# Reshaping a minibinder's interface with a DUF2716 protein

The starting design is a 68-residue minibinder that lays two helices and a loop against its target, a DUF2716 domain-containing protein from Actinomycetes. All structures and binding outcomes described here are computed predictions rather than measurements.

Target sequence: MSVETLGYSEHRQVWHRFYADFAFRPSTDRFQWPGISEPSGSVTWSLTALDDDPEYRLDRLVSVVRRGLTACADELYALDWHHDAYRFPTAAKDWPLSPFPDGDYYIYLTPDFRLGTFGHPWEYTLCVFGEALVTAISAELTEVLGEPLRRSA

Starting design: FDALRPLADSGNPRLRRILRSFLEKYIAFHERYRARGEPFPPPLQTSEEERERVYRQAQEILAELEAQ

Co-folded model of the target and the binder:
Amino acid sequence: MSVETLGYSEHRQVWHRFYADFAFRPSTDRFQWPGISEPSGSVTWSLTALDDDPEYRLDRLVSVVRRGLTACADELYALDWHHDAYRFPTAAKDWPLSPFPDGDYYIYLTPDFRLGTFGHPWEYTLCVFGEALVTAISAELTEVLGEPLRRSA
Amino acid sequence: FDALRPLADSGNPRLRRILRSFLEKYIAFHERYRARGEPFPPPLQTSEEERERVYRQAQEILAELEAQ
């Protein structure tokens, strides 16, 4: 399997489910952020540390997140709000999108919607959810990004 | 897209950079689907008229951002 852009029907189904399961309410009003119901057990970091030494920290962030997702899943959706969505194997050499939201909400999700990352472009945060993924990468994310901004019970 | 204008006016270089990237990607995305004649993926708009309105808004906001 290679990176595949979702066709119209699957694109619609995946986004419809994401809106429903996460109560996705995108907003530029900071009092409405993060604009999702963050899953139980999720942890969210601020990405502002990337403003210091951005090439090194960005490379480190990408490496940590990709390794964690690869350890937890064989296949992912990559969702880019307002753009194409993708399905891809974690073994793929080049992944679509990135874990950091440098132009929109960027989301990696397992097909069961239980594990992944949610990048918020305006709050400039990364929410990590799914117990296995949180456990796998929290220590390294904290080294790269600093202490978590918040945790969901 | 009108709610994005305060971000353009914020003076925050990171937010302005992200907003520019967002708008450029959206404009390119819209033009690609229009040129191909393919159905737009659904998460943003429900009608052709609304999609065109949002496209024009994106262009206007990007022009305002570049003028700063």

Helix 1 of the binder rests on target T28 and W122. Helix 2 spans the site, from a salt bridge between binder R14 and target D51 to one between binder R32 and target D84. Along the way, its hydrophobic residues meet target W122, G103, H82 and H83, while its K25 pairs with target D80. The proline-rich loop that follows lies against a target helix bearing Y8, H11 and R12.

Each design below is made from the best one so far, called the parent, and is compared with it. Substitutions always refer to the binder.

## Helix 2 and the loop beyond it

L19M+F22L+F40V is expected to leave binding about the same. M19 lies against target W122 as the leucine did. L22 keeps the phenylalanine's contacts with target G103 and D104 but exchanges H82 for W122, and position 40 only grazes target Y8 with either side chain. These hydrophobic replacements seem to cover the surface about equally well, and the parent is unchanged.

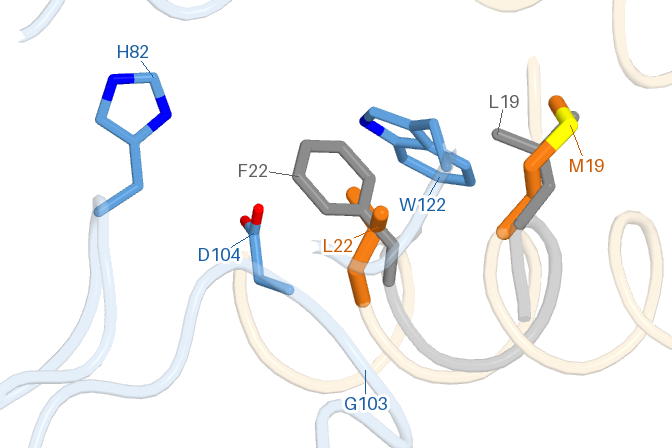
F22L and L19M near target H82, G103, D104 and W122, with old side chains in gray, new ones in orange and target residues in blue. Dashes in these pictures mark polar contacts in a single prediction; only those that persist from model to model count as bonds in the text.

P42S, in the loop, is expected to help. The proline sat against target Y8, H11 and R12, whereas the serine hydrogen bonds to R12 through its backbone. Elsewhere, binder I18, F22 and P43 gain contacts with target D102, W81 and H16, respectively. Proline restricts backbone geometry, so removing it may let the loop and helix settle more comfortably. This design becomes the parent.

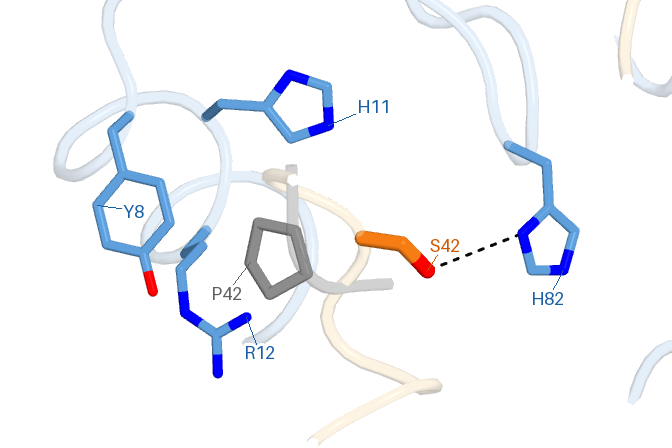
P42S beside target Y8, H11, R12 and H82.

F22R is expected to hurt badly. In the parent, this phenylalanine in the middle of helix 2 rests on target W81 and D104; with arginine, the binder cannot be placed reliably. The nearby aspartate might look like a good partner, but the likely problem is the cost of burying a charge where a nonpolar group fitted. F22 stays.

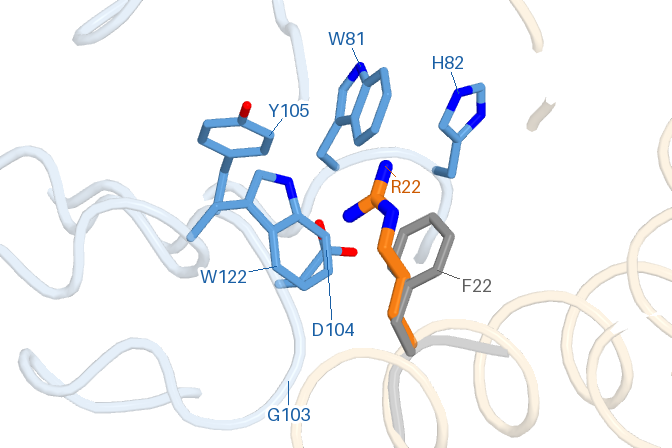
F22R laid onto the parent's pose, among target W81, H82, G103, D104, Y105 and W122.

Together, I18L+P41D+S42E are expected to hurt. The parent's I18 lies across target D102, G103, W122 and Y124, while its loop residues P41 and S42 engage target H11 and R12. The new design has no trustworthy bound structure, so there is no telling whether the acids reach that arginine. Either the altered shape at 18 or the added loop charge could be responsible, and none of the substitutions is kept.

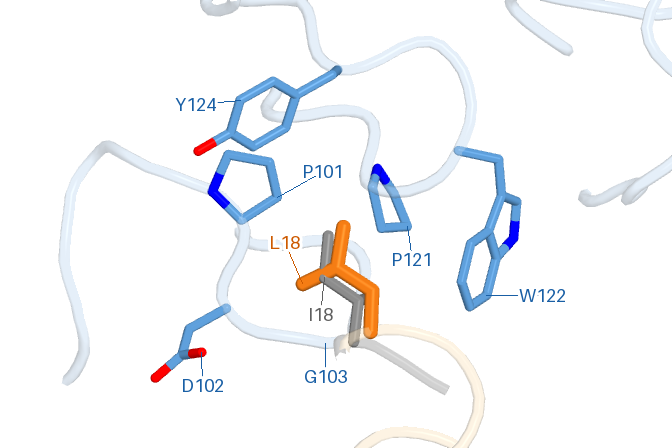
I18L with target P101, D102, G103, P121, W122 and Y124.

## Helix 2 and the target's aspartates

R14N, near the start of helix 2, is expected to hurt. The arginine forms a salt bridge with target D51 and leans on target Y124, and without it the binder's placement becomes uncertain. Asparagine is shorter and uncharged, which suggests that this site needs reach, positive charge or both. The parent keeps R14.

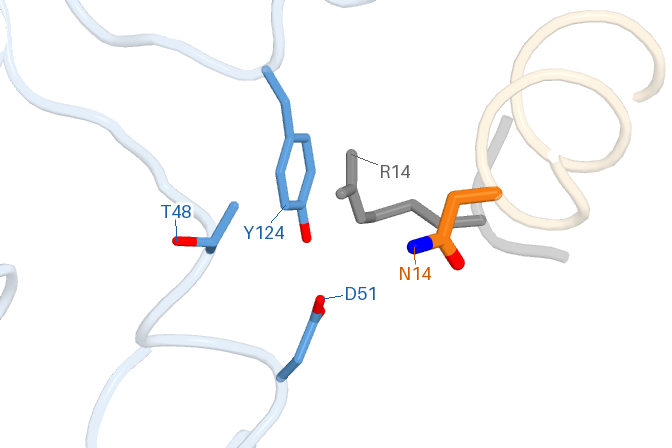
R14N near target T48, D51 and Y124.

At the other end of the helix, R32K is expected to make little difference. Lysine forms a salt bridge with target D84 just as arginine does, so a positive charge on a long side chain appears to be enough here. R32 remains.

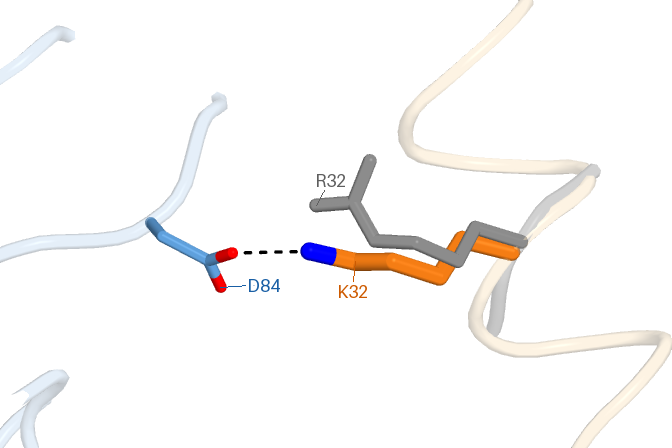
R32K opposite target D84.

S21N is expected to help. The serine only brushes target D102 and G103, but asparagine reaches far enough to lie against D102 and hydrogen bond to both its backbone and its side chain. Binder R17 also gains a salt bridge to that aspartate. Meanwhile, binder F22 shifts from target W81 to H82, and binder L7 and I18 lose touch with target T28 and D102, respectively. The amide's hydrogen bonds plausibly outweigh those losses, and N21 is carried forward.

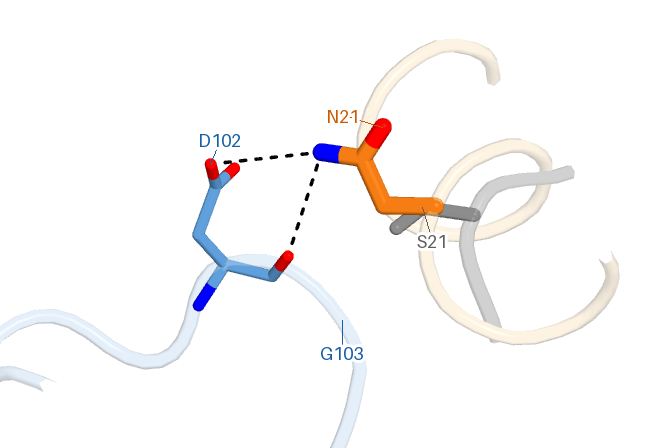
S21N next to target D102 and G103.

## Where the two helices meet the target's loops

In helix 1, L4Y is expected to help. Leucine hardly reaches target T28 and W122, while tyrosine settles against both. Binder L7 regains target T28, and binder L19 now meets target W122. The larger ring probably fills a gap beside the tryptophan and steadies the residues around it. Y4 joins the parent.

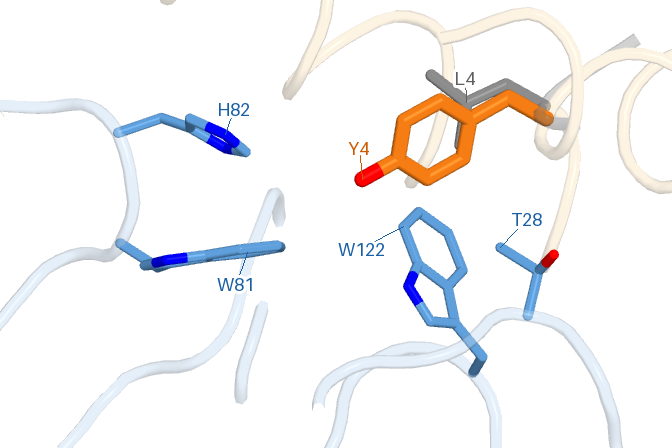
L4Y among target T28, W81, H82 and W122.

The combination F22Y+Y26F+F29A is expected to hurt. Y22 adds hydrogen bonds with target H82, H83 and G103, and F26 preserves the tyrosine's contacts with target H82 and H83. Alanine at 29, however, gives up the ring's hold on target H82, H83 and D84, although binder F40 moves against the histidines. That loss is a plausible cause, but it is not tested separately. Extra hydrogen bonds do not guarantee a better design, and the parent stands.

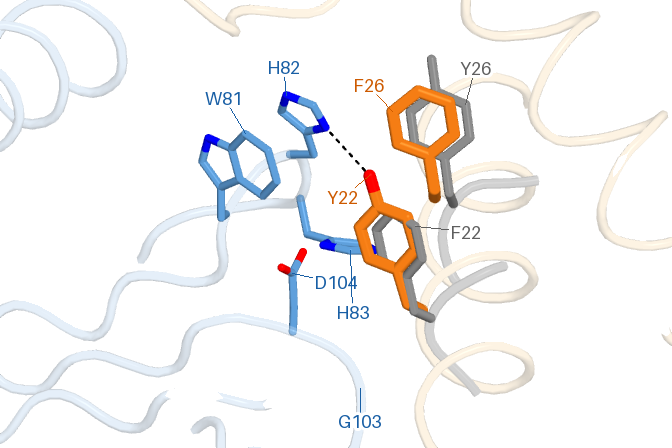
F22Y and Y26F with target W81, H82, H83, G103 and D104.

F1W+Y4L+L7M is expected to hurt considerably. W1 makes only glancing contact with target H82, where the phenylalanine rested. L4 keeps target W122 but loses T28, while M7 still touches both. The backbone hydrogen bond from binder A3 to target T28 disappears, as does the contact of binder L19 with target W122. Undoing L4Y probably explains part of the decline, though the other substitutions may add to it. The design is set aside.

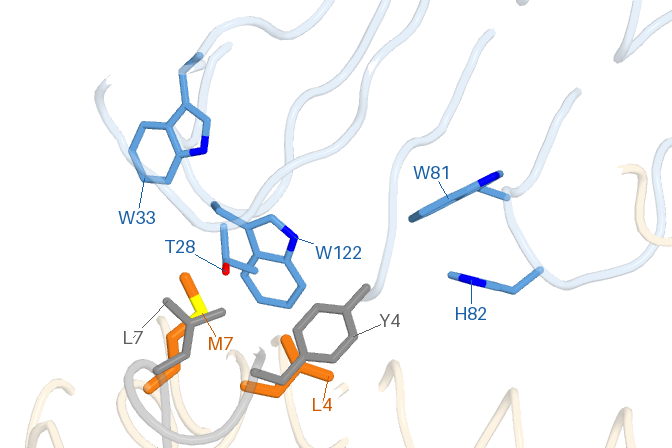
Y4L and L7M near target T28, W33, W81, H82 and W122.

N21D is expected to hurt severely. Asparagine donates hydrogen bonds to target D102, whereas aspartate only skims D102 and G103. The salt bridge from binder R17 to D102 also breaks, and binder I18 and F22 return to contacts they made before S21N. Aspartate is about the same size as asparagine, so the likely causes are the missing side-chain donor and repulsion between neighboring acids. N21 is retained.

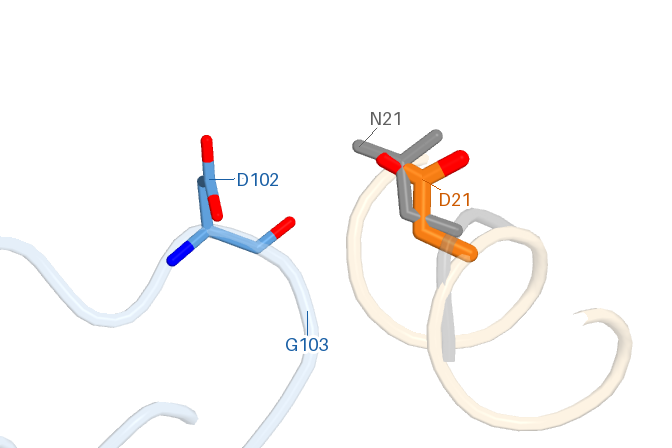
N21D facing target D102 and G103.

F1M+F22L+F29R is expected to help. M1 loses the phenylalanine's contact with target H82. L22 also leaves H82, but it stays on target G103 and D104, reaches W122 and bonds to H83 through its own backbone. R29 lies along target H83 and D84 and adds a salt bridge to the latter. Farther away, the backbone of binder P43 bonds to target H16, while binder R17 and L44 release target D102 and W81. No single substitution can be credited, and all three pass into the new parent.

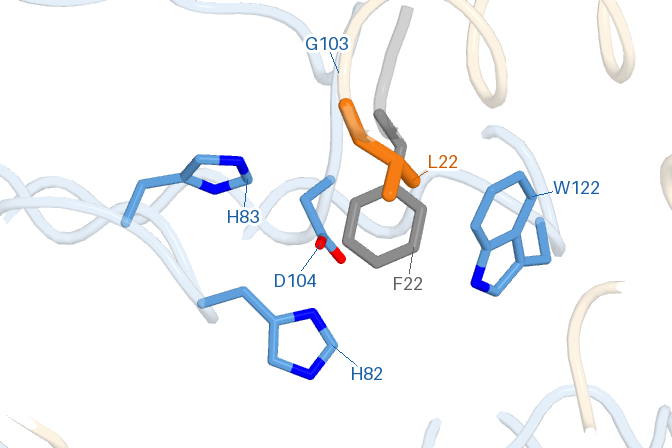
F22L amid target H82, H83, G103, D104 and W122.

With R29H, binding is expected to stay much as it is. Histidine still lies against target H83 and D84, but without the salt bridge. Other contacts rearrange: binder R17 regains target D102, for example, and the backbone hydrogen bonds of binder L22 and P43 disappear. Covering this patch may matter more than carrying a charge, or the changes may simply cancel. The parent keeps R29.

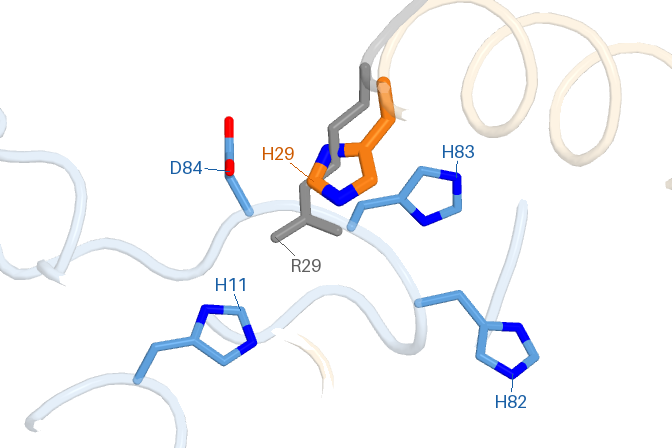
R29H beside target H11, H82, H83 and D84.

## The start of helix 2 and the binder's loop

R14F+R29N+P43H is expected to hurt. F14 still touches target Y124 but cannot form the salt bridge to D51, and N29 keeps target H83 but loses D84. In the loop, H43 retains the proline's contacts with target W15 and Y19 and hydrogen bonds to Y19 and W81 in place of H16. The losses along helix 2 seem to outweigh any gain in the loop, in line with R14N. Nothing is carried forward.

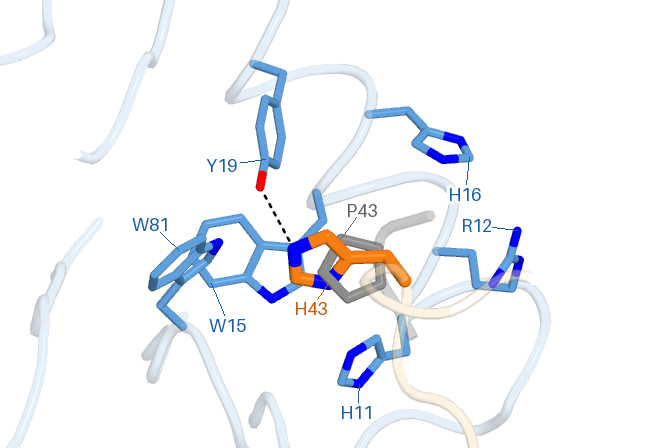
P43H with target H11, R12, W15, H16, Y19 and W81.

Y4F+R14E+I18V is expected to hurt a great deal. In the parent, Y4 touches target T28, H82 and W122, R14 pairs with target D51, and I18 covers target D102, G103, W122 and Y124. No dependable complex emerges for the new design, so its contacts cannot be compared. Placing a glutamate opposite D51 is the obvious suspect, though the lost hydroxyl at 4 and the smaller side chain at 18 could contribute. The parent is unchanged.

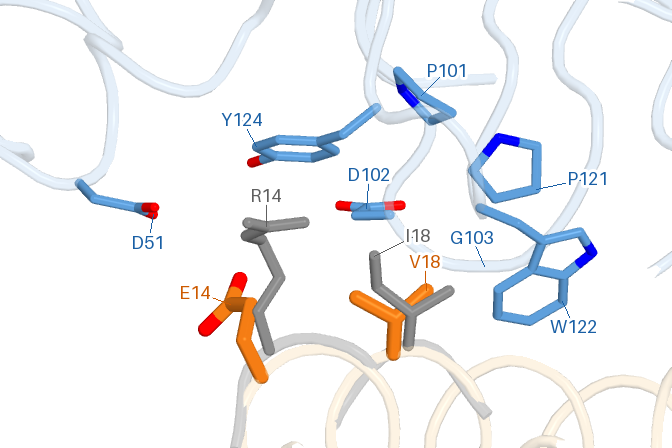
I18V and R14E laid onto the parent's pose, near target D51, D102, G103, W122 and Y124.

L15I+P43Y+L44P is expected to help. I15 meets target W122 as the leucine did. Y43 extends the proline's contact with target W15 and Y19 to R12 and H16, and its side chain takes over the hydrogen bond to H16. P44 has no lasting contact, where leucine only grazed target R12. In addition, binder M1 reaches target H82, and binder Y4 gains contact with target D104 and a hydrogen bond to W122. The broad footprint of Y43 is an appealing explanation, but P44 may also shape the loop and I15 may adjust the helices. This design becomes the parent.

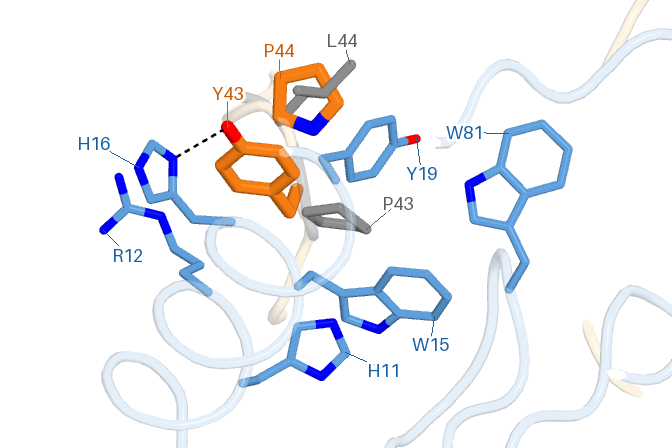
P43Y and L44P by target H11, R12, W15, H16, Y19 and W81.

## The target's histidine pair and the edges of the interface

On its own, Y26F is expected to have little effect. Either ring rests on target H82, and F26 adds a backbone hydrogen bond to target H83. The hydroxyl therefore seems dispensable. This points toward F22Y or F29A as the trouble in F22Y+Y26F+F29A, although the parent has changed since then. Y26 stays.

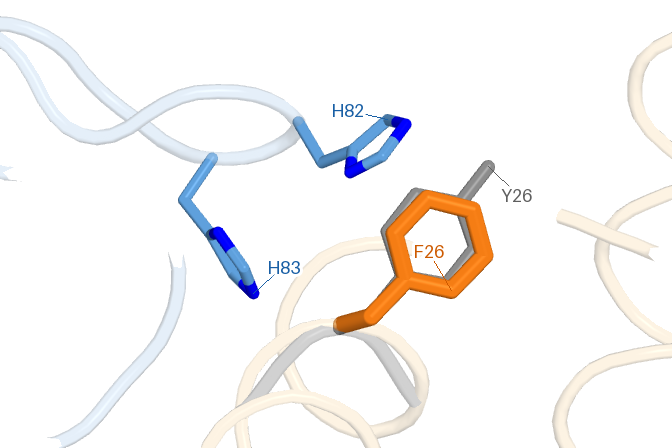
Y26F against target H82 and H83.

R34V is expected neither to help nor to hurt. Neither side chain makes a persistent contact with the target from this spot late in helix 2, which probably explains why removing the charge matters so little. The substitution is not kept.

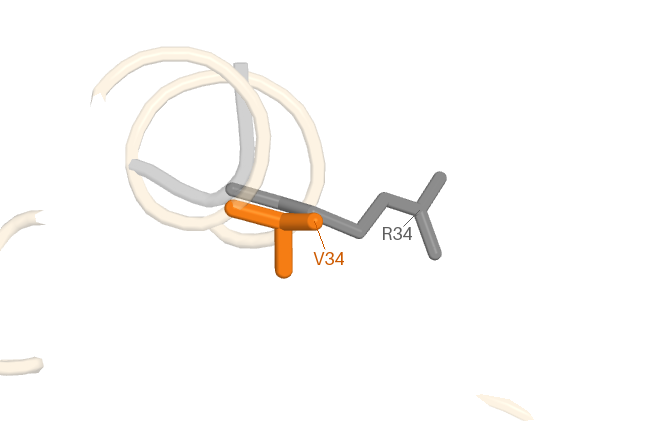
R34V, with no target residue close enough to be drawn.

For D2E, no appreciable change in binding is expected. Both acids sit at the start of helix 1 without engaging the target, so the extra methylene apparently has nothing to reach. The parent retains D2.

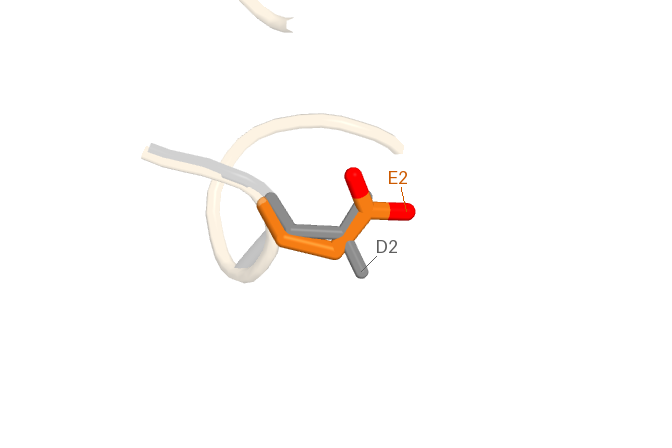
D2E, shown without target residues because none lies nearby.

## The interface as a whole

The best design overall is the one produced by L15I+P43Y+L44P. It carries F1M+L4Y+L15I+S21N+F22L+F29R+P42S+P43Y+L44P and is predicted to bind far better than the starting design, with a confidently modelled interface.

Final design: MDAYRPLADSGNPRIRRILRNLLEKYIARHERYRARGEPFPSYPQTSEEERERVYRQAQEILAELEAQ

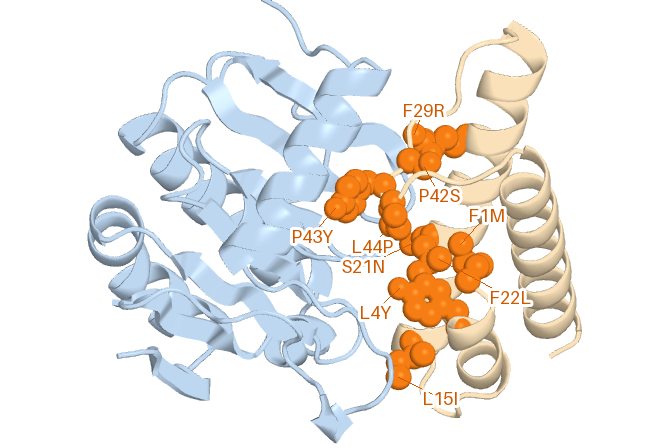
The whole final complex, with the target in pale blue, the binder in pale orange and the side chains that differ from the start as orange spheres.

The predictions favor a hydrophobic center over target W122 and G103, built from binder L7, I15, I18 and L22. Beside it, tyrosine does better than leucine at binder position 4. Position 22 accommodates phenylalanine or leucine, and position 26 can present either tyrosine or phenylalanine to target H82.

Around that center, the target's aspartates favor positive charges and hydrogen bond donors: binder R14 for target D51, N21 for target D102, K25 for target D80, and arginine or lysine at 32 for target D84. Single substitutions support the importance of R14 and N21, while the case for K25 rests on its contacts alone. Binder position 29 appears to suit a side chain large enough to span target H83 and D84, such as arginine or histidine. In the loop, the favored arrangement keeps P39 and P41 against the target helix, followed by S42, Y43 and P44, though the last two are supported only as part of a group.

The clearest things to avoid are an acid at binder position 21, arginine at 22 and the loss of arginine at 14. Designs that shorten position 29 to alanine or asparagine are also predicted to bind less well, but always alongside other substitutions. The changes tried at positions 2 and 34, which lack steady target contacts, offer no predicted gain.